Substitutions in a nanobody against a DUF4160 domain-containing protein

The target is a DUF4160 domain-containing protein with the sequence: MRVGAYKGYVISVFIRDEHCPPHVHVRGNGWDARFRFSFLDGDVELWDVEPERRQPPMAVLKEIRGAIMQRHYLARARRIWWEYLQTVCLENHSWDWEAREVLPGLLIQPGVYVIARARHDVVGQKTILNLVRAPGFVEIEL

The starting nanobody, numbered sequentially along its chain: DVQLQASGGGSVQAGGSLRLSCVASQNNIEDWPMGWYRQVPGSQRERVALIKLRIRTYAGSVEGRFTISRDNAKNSIYLQMNNLKPEDSAVYYCRAAGIGDYWGQGTQVTVSS

Structure prediction before any mutation:
């Protein structure tokens, strides 16, 4: 599914047999790059380029990263990922209630609650966390 | 010191709506946790909603009915309260808690059957 393009580079979310973390593919001439994105913030990170020997200059990859970080590209990437893959990739994570952060693992300790369900609200542009036996629930604006 | 002025309380019928406002006297607290608490006489204050940066947390009892928001240009937070129930009746206090810990004077919300 196409997210957009940047200087002729097509940015897509692949919707078949994709696995966490959330990511997009960028197709270049003889190479494919994966960039991780997040349902928790606007961060985008280069994950890899295949084949590595055909990697474009880092300056090109940094420009592409910057393009993906734009609000409308991220919103479209998140929408496609959520609608087709039905996950925000938090199934084995917990929430620290006072620190207000996601932690890896299904943790049993005071003030830290297992994430029972995590979902993306496309209209509201937010991620919603429902927690096991917590005092409430969490909304993260994107 | 930060001074917080809460307003918007009142009396409504069950199913009605109210919007609470809390204005801060200073703008250097934009990244502080701010929120709404409520208290019924004889009980402890309950944290209803909290906002810090892009993260909002809510009491489970208000899910789908209350929304906290922040307008940094106006140094304000708001609590939109929809589909109000008699059990929502309380004095509502706003709070800003960063390096310091500051409370507003409270605004009464009364929901009748």
């Amino acid at each position: 599914m196409r997210v957009g393009a940047y200087k002729g580079y097509v940015i897509s979310v692949f919707i078949r047999d994709e696995h966490c973390p959330p990511h997009v593919h960028v197709r270049g001439n003889g190479w494919d790059a994966r960039f991780r994105f997040s349902f928790l913030d606007g961060d985008v990170e280069l994950w890899d380029v295949e084949p590595e020997r055909r990697q474009p200059p880092m300056a090109v990859l940094k420009e592409i990263r910057g393009a993906i970080m734009q609000r409308h590209y991220l919103a479209r990437a998140r929408r496609i990922w959520w609608e087709y893959l039905q996950t925000v990739c938090l199934e084995n994570h917990s929430w620290d209630w006072e620190a207000r952060e996601v932690l890896p693992g299904l943790l049993i300790q005071p003030g830290v609650y297992v994430i029972a369900r995590a979902r993306h609200d496309v209209v509201g542009q937010k991620t919603i966390l429902n927690l096991v036996r917590a005092p409430g629930f969490v909304e993260i604006e994107l | 010191d930060v001074q917080l002025q809460a307003s918007g309380g009142g009396s409504v019928q069950a199913g009605g709506s109210l919007r609470l406002s809390c204005v801060a006297s200073q703008n250097n607290i934009e990244d502080w946790p701010m929120g709404w608490y409520r208290q019924v006489p004889g009980s402890q204050r309950e944290r209803v909603a909290l906002i810090k940066l892009r993260i909002r947390t809510y009491a489970g009892s208000v899910e789908g009915r209350f929304t906290i928001s922040r307008d940094n240009a106006k140094n304000s937070i708001y609590l939109q309260m929809n589909n109000l129930k008699p059990e929502d009746s309380a004095v509502y206090y706003c709070r800003a808690a960063g390096i310091g810990d500051y409370w507003g004077q409270g605004t009464q919300v009364t929901v009748s059957s």

All structures and binding effects here are predictions from modelled interfaces, not measurements.

Round 1. When P33→F + R56→E is introduced, the predicted complex is much weaker than the starting baseline. Binder R56, in CDR2, pairs its backbone with target E139 and forms a salt bridge with target E141, while P33, in CDR1, only grazes target R100. The variant has no reliable pose. Glutamate at 56 would face a like charge, a plausible cause, though the bulky phenylalanine may contribute.

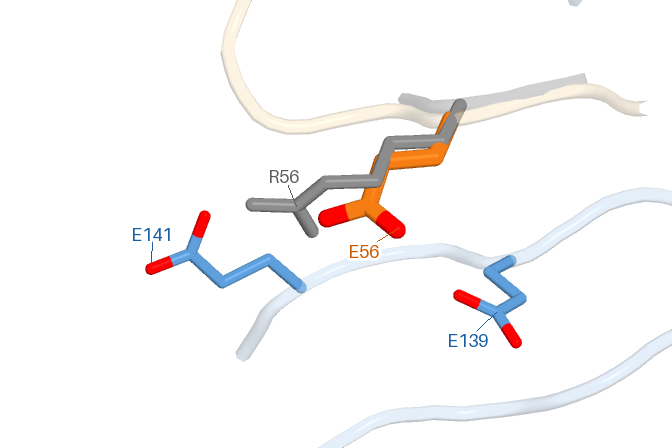
R56→E laid onto the baseline pose near target E139 and E141, with the old side chain gray, the new one orange and target residues blue. Throughout, dashed lines are the polar contacts of just the one model drawn; a bond that most other predictions lack is treated as absent in the text.

Round 2. With L50→F + A59→N installed, the nanobody is predicted to be an inferior binder. Both CDR2 positions lie at the margin of the baseline interface, L50 brushing target R100 and A59 brushing target P135, G136 and F137. Larger side chains may not fit there, but the model settles on no pose that could show this.

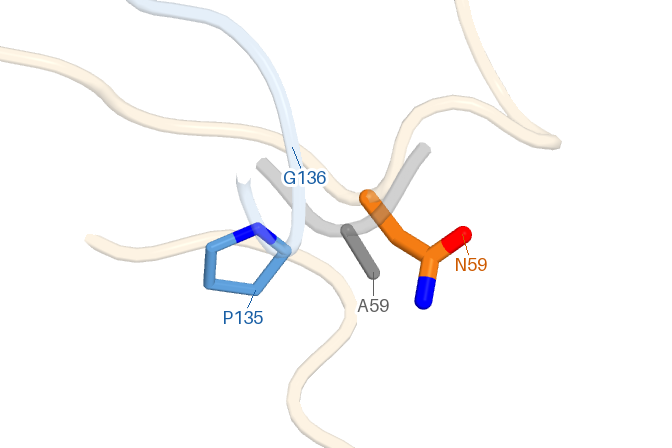
A59→N near target P135 and G136.

Round 3. After L50→I + I55→L, the predicted affinity is lower. Binder I55, in CDR2, rests against target W95, R100 and I140, whereas L50 makes little contact. Both substitutions preserve size and hydrophobicity and only move a branch point, yet the pose becomes uncertain. Side-chain shape seems to matter at one or both positions.

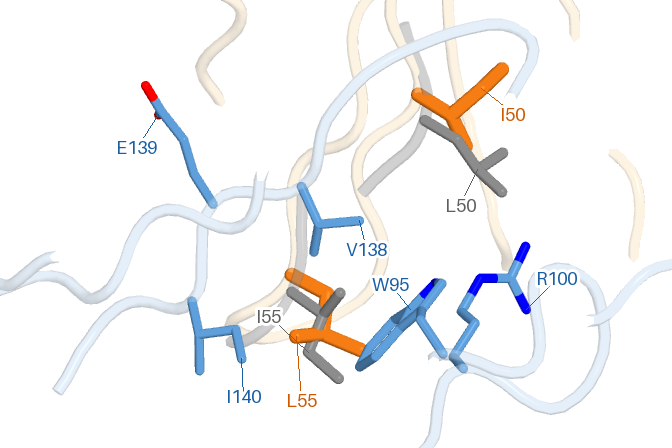
I55→L and L50→I with target W95, R100, V138, E139 and I140.

Round 4. Model output for L50→F + T57→S: severely impaired binding. Binder T57, also in CDR2, lies against target W97 and V138, and serine lacks a methyl group that could support this packing. No dependable pose emerges. Both variants containing F50 have lost ground, but each has a second substitution, so the blame cannot be assigned.

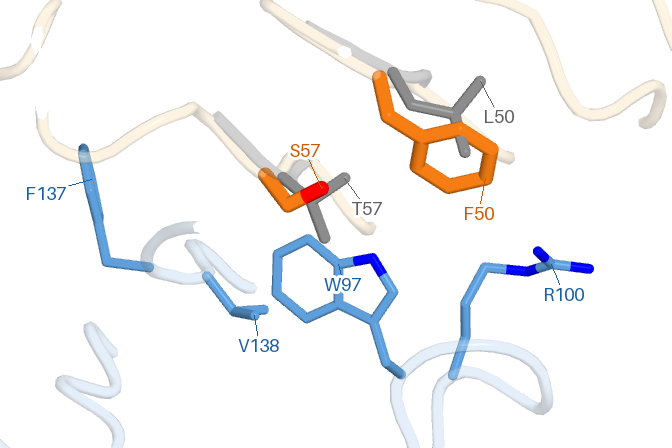
T57→S and L50→F with target W97, R100, F137 and V138.

Round 5. Binding is examined for the R54→M variant, and the predicted result is a large loss relative to the baseline. Binder R54, in CDR2, hydrogen-bonds to the backbone of target L40 and E141, leans on target D41 and E141, and pairs its own backbone with that of E141. Methionine is long and flexible but has no charge or side-chain hydrogen-bond donor. The variant cannot be placed with confidence, which suggests that arginine's polar tip helps anchor the nanobody beside these acidic residues.

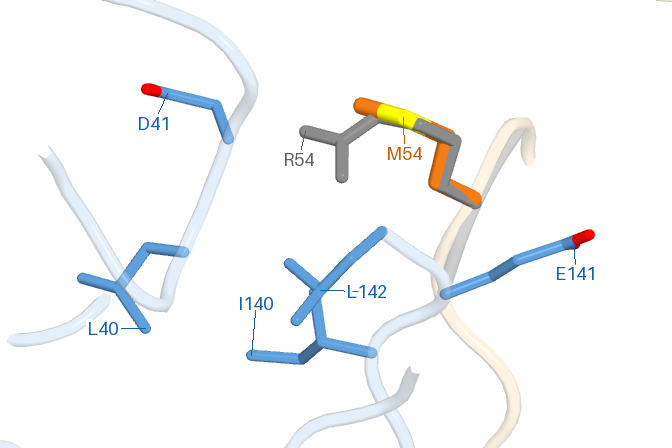
R54→M among target L40, D41, I140, E141 and L142.

Round 6. When P33→H + R54→K is introduced, the modelled complex is far weaker. Lysine retains the charge of binder R54 but lacks the flat guanidinium group that can reach several backbone oxygens at once. The pose is again unresolved. Charge alone may be insufficient at 54, although replacing the proline near target R100 could also be responsible.

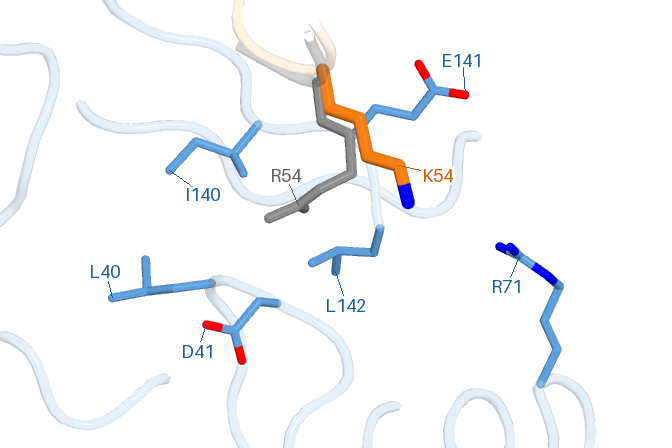
R54→K among target L40, D41, R71, I140, E141 and L142.

Round 7. With T57→D + G98→D installed, the nanobody is predicted to be a far superior binder, and it becomes the baseline. Binder D57 keeps the threonine's contacts with target W97 and V138 and adds a salt bridge to target R100. Elsewhere, binder L50 now presses on R100 and binder G60 pairs its backbone with target P135, although framework residue R47 comes close to the like charge of R100. Binder position 98, in CDR3, has no persistent target contact before or after. The salt bridge is the most visible explanation, but this round does not separate the substitutions.

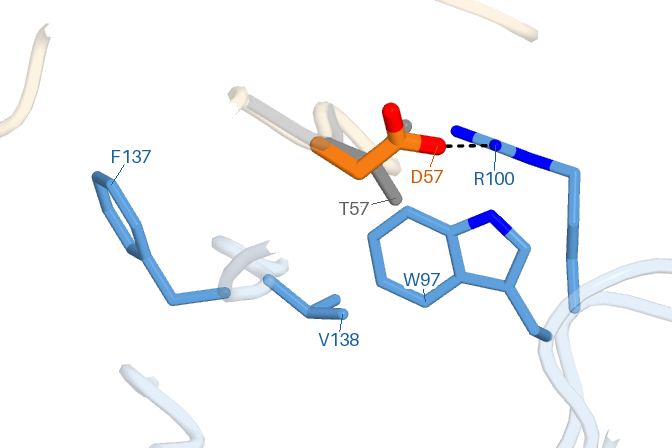
T57→D with target W97, R100, F137 and V138.

Round 8. After K52→H, the predicted affinity is higher, and the substitution is carried forward. Binder K52, in CDR2, lies against target R100, placing one basic side chain on another. Histidine is mostly neutral, and it keeps the packing while adding a hydrogen bond to R100, which probably explains the gain. The surroundings adjust: binder P33 now packs against R100 and binder R47 is no longer close to its charge, while the L50 packing and a backbone hydrogen bond between binder I55 and R100 disappear.

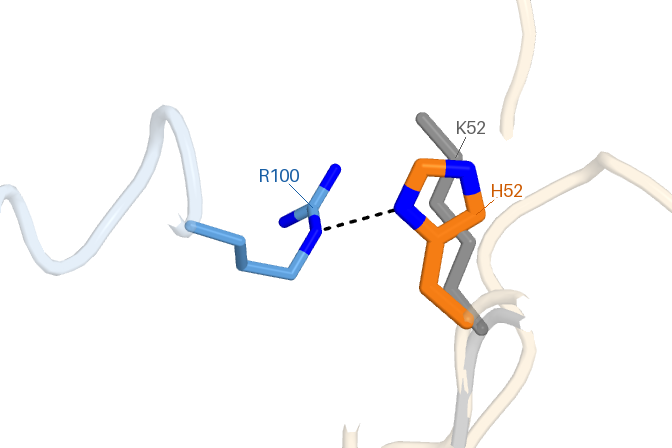
K52→H beside target R100.

Round 9. Model output for L53→K + I99→R: improved binding. Both substitutions enter the baseline. They exchange hydrophobic side chains for basic ones in CDR2 and CDR3, but neither position touches the target consistently in either design. The contacts do not explain this result.

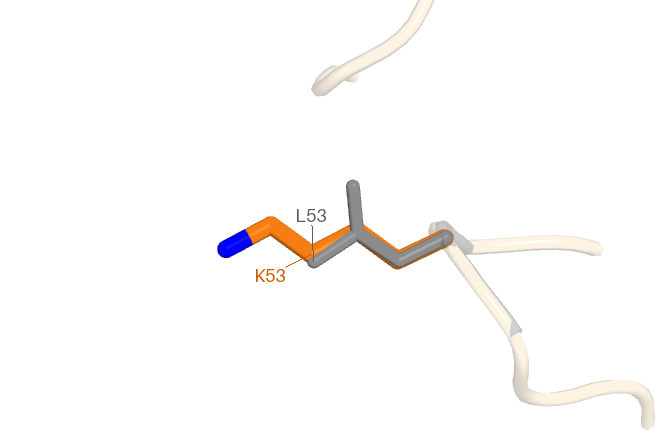
L53→K, with no target residue close enough to be drawn.

Round 10. Binding is examined for the I55→T + D57→T variant, and the prediction is a large loss against the baseline. Binder I55 packs against target W95 and R100, while the smaller, more polar threonine retains only W95. At binder position 57, threonine touches target W97 and V138 just as aspartate does. The R100 salt bridge is no longer a steady feature of the baseline, but removing a negative charge near that arginine may still add to the cost of the lost packing.

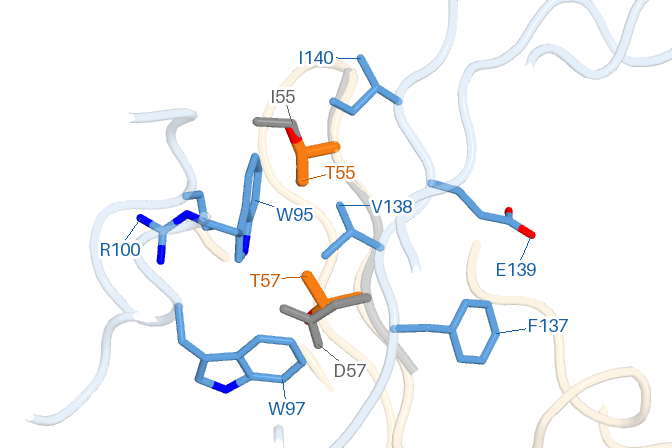
I55→T and D57→T with target W95, W97, R100, F137, V138, E139 and I140.

Round 11. When P33→T is introduced, the complex is predicted to be weaker. Binder P33 rests on target R100, and threonine makes no lasting target contact. Binder H52 also loses its hydrogen bond and packing with R100, D57 leaves target V138, and R47 again approaches the charge of R100. The D57 salt bridge and I55 backbone hydrogen bond to R100 return, evidently without compensating. The rigid proline may help hold R100 and H52 together.

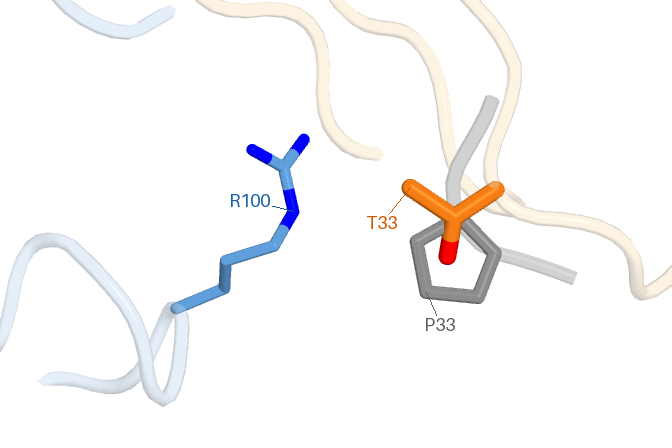
P33→T beside target R100.

Round 12. With I55→D + A59→F installed, the model predicts a much poorer binder. Aspartate puts a charge where binder I55 meets the ring of target W95, close to the acidic E139 and E141 of the target. Phenylalanine adds bulk where binder A59 only skims target P135, G136 and F137. Either could be disruptive, and without a trustworthy pose they cannot be told apart.

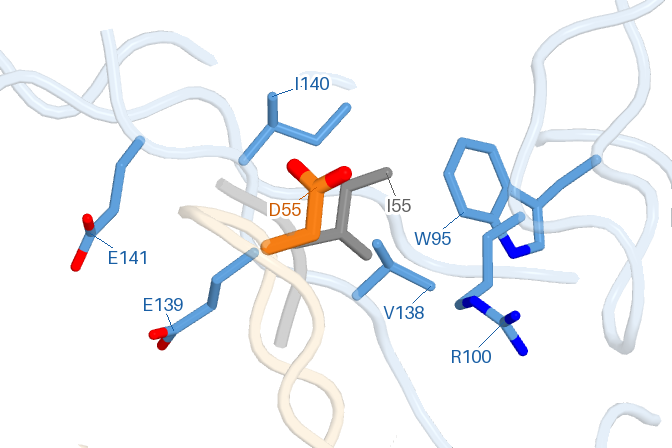
I55→D laid onto the baseline pose among target W95, R100, V138, E139, I140 and E141.

Round 13. After L50→H + H52→G, the computed affinity is much lower. Binder H50 takes over both the hydrogen bond and the packing with target R100, while G52 has no stable contact. Binder I55 gains a contact with target I140, but P33 loses R100 and R47 sits near its like charge again. The same kinds of interaction from a different position apparently do not replace H52, and glycine may also loosen the loop.

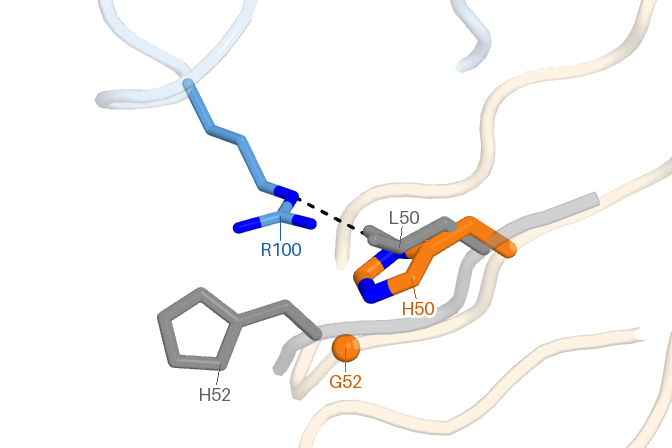
L50→H and H52→G beside target R100.

Round 14. Model output for I55→T: impaired binding. As in round 10, binder T55 keeps target W95 and gives up target R100, and here binder D57 also loses target V138. Threonine branches like isoleucine but offers less nonpolar surface, which seems to matter in itself. The predicted loss is smaller than with I55→T + D57→T, supporting a separate contribution from aspartate at 57.

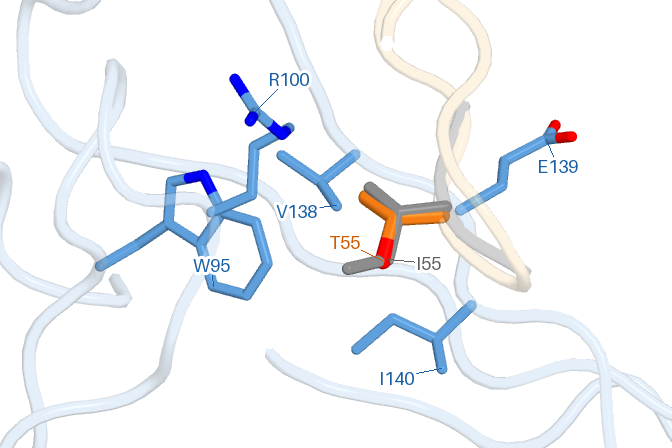
I55→T among target W95, R100, V138, E139 and I140.

Round 15. Binding is examined for the I55→G variant, and the modelled result falls far below the baseline. Without a side chain, binder position 55 loses both target W95 and R100 and only grazes target E139, I140 and E141. Binder H52 loses its hydrogen bond to R100, and R54 its packing against E141. The decline from isoleucine through threonine to glycine suggests that this side chain both fills a site and steadies its neighbours.

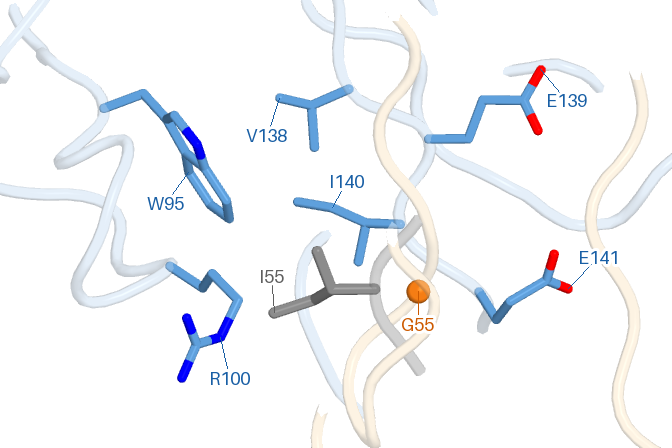
I55→G among target W95, R100, V138, E139, I140 and E141.

Round 16. When D57→I is introduced, the predicted complex is weaker. Binder D57 touches target W97 and V138, whereas isoleucine touches W97 and R100, and the salt bridge between binder R47 and target E98 is lost. Like threonine, isoleucine can pack here but brings no negative charge to the space near these arginines, which may be why aspartate fares better.

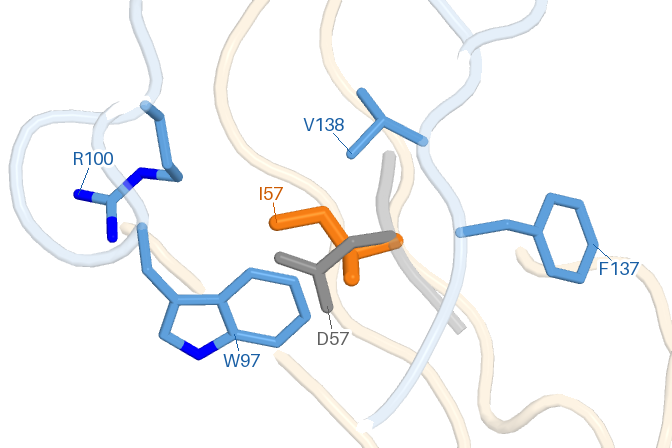
D57→I with target W97, R100, F137 and V138.

The best design is the baseline from round 9, carrying K52→H + L53→K + T57→D + G98→D + I99→R. It has a confidently modelled interface and is predicted to bind far better than the start. Its sequence is: DVQLQASGGGSVQAGGSLRLSCVASQNNIEDWPMGWYRQVPGSQRERVALIHKRIRDYAGSVEGRFTISRDNAKNSIYLQMNNLKPEDSAVYYCRAADRGDYWGQGTQVTVSS

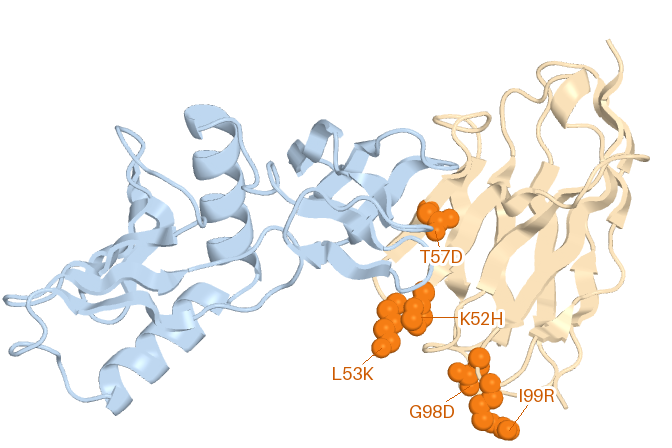
The whole final complex, with the target pale blue, the binder pale orange and side chains that differ from the start as orange spheres.

The predictions favor a binder whose CDR2 runs along the target strand from F137 to E141, with binder R54, R56 and Y58 pairing their backbones with target E141, E139 and F137. Arginine is favored at 54, and probably at 56, where it forms a salt bridge with E141. The framework supports this arrangement: binder R47 meets target W97 and E98, and binder E63 joins Y58 against target F137, though R47, Y58 and E63 are never varied.

Around target R100, the predictions favor proline at binder position 33, a hydrogen-bonding histidine at 52, a hydrophobic isoleucine at 55 that also covers target W95, and a small acidic residue at 57 beside target W97 and V138. Binder K53, D98 and R99 accompany predicted gains without steady target contacts, so their individual roles remain open.

The predictions disfavor lysine at 52, a smaller or polar side chain at 55, an uncharged one at 57, and replacing P33 or R54. Acid at 56, larger residues at 59 and changes to L50 also look unpromising, although that evidence comes only from paired substitutions.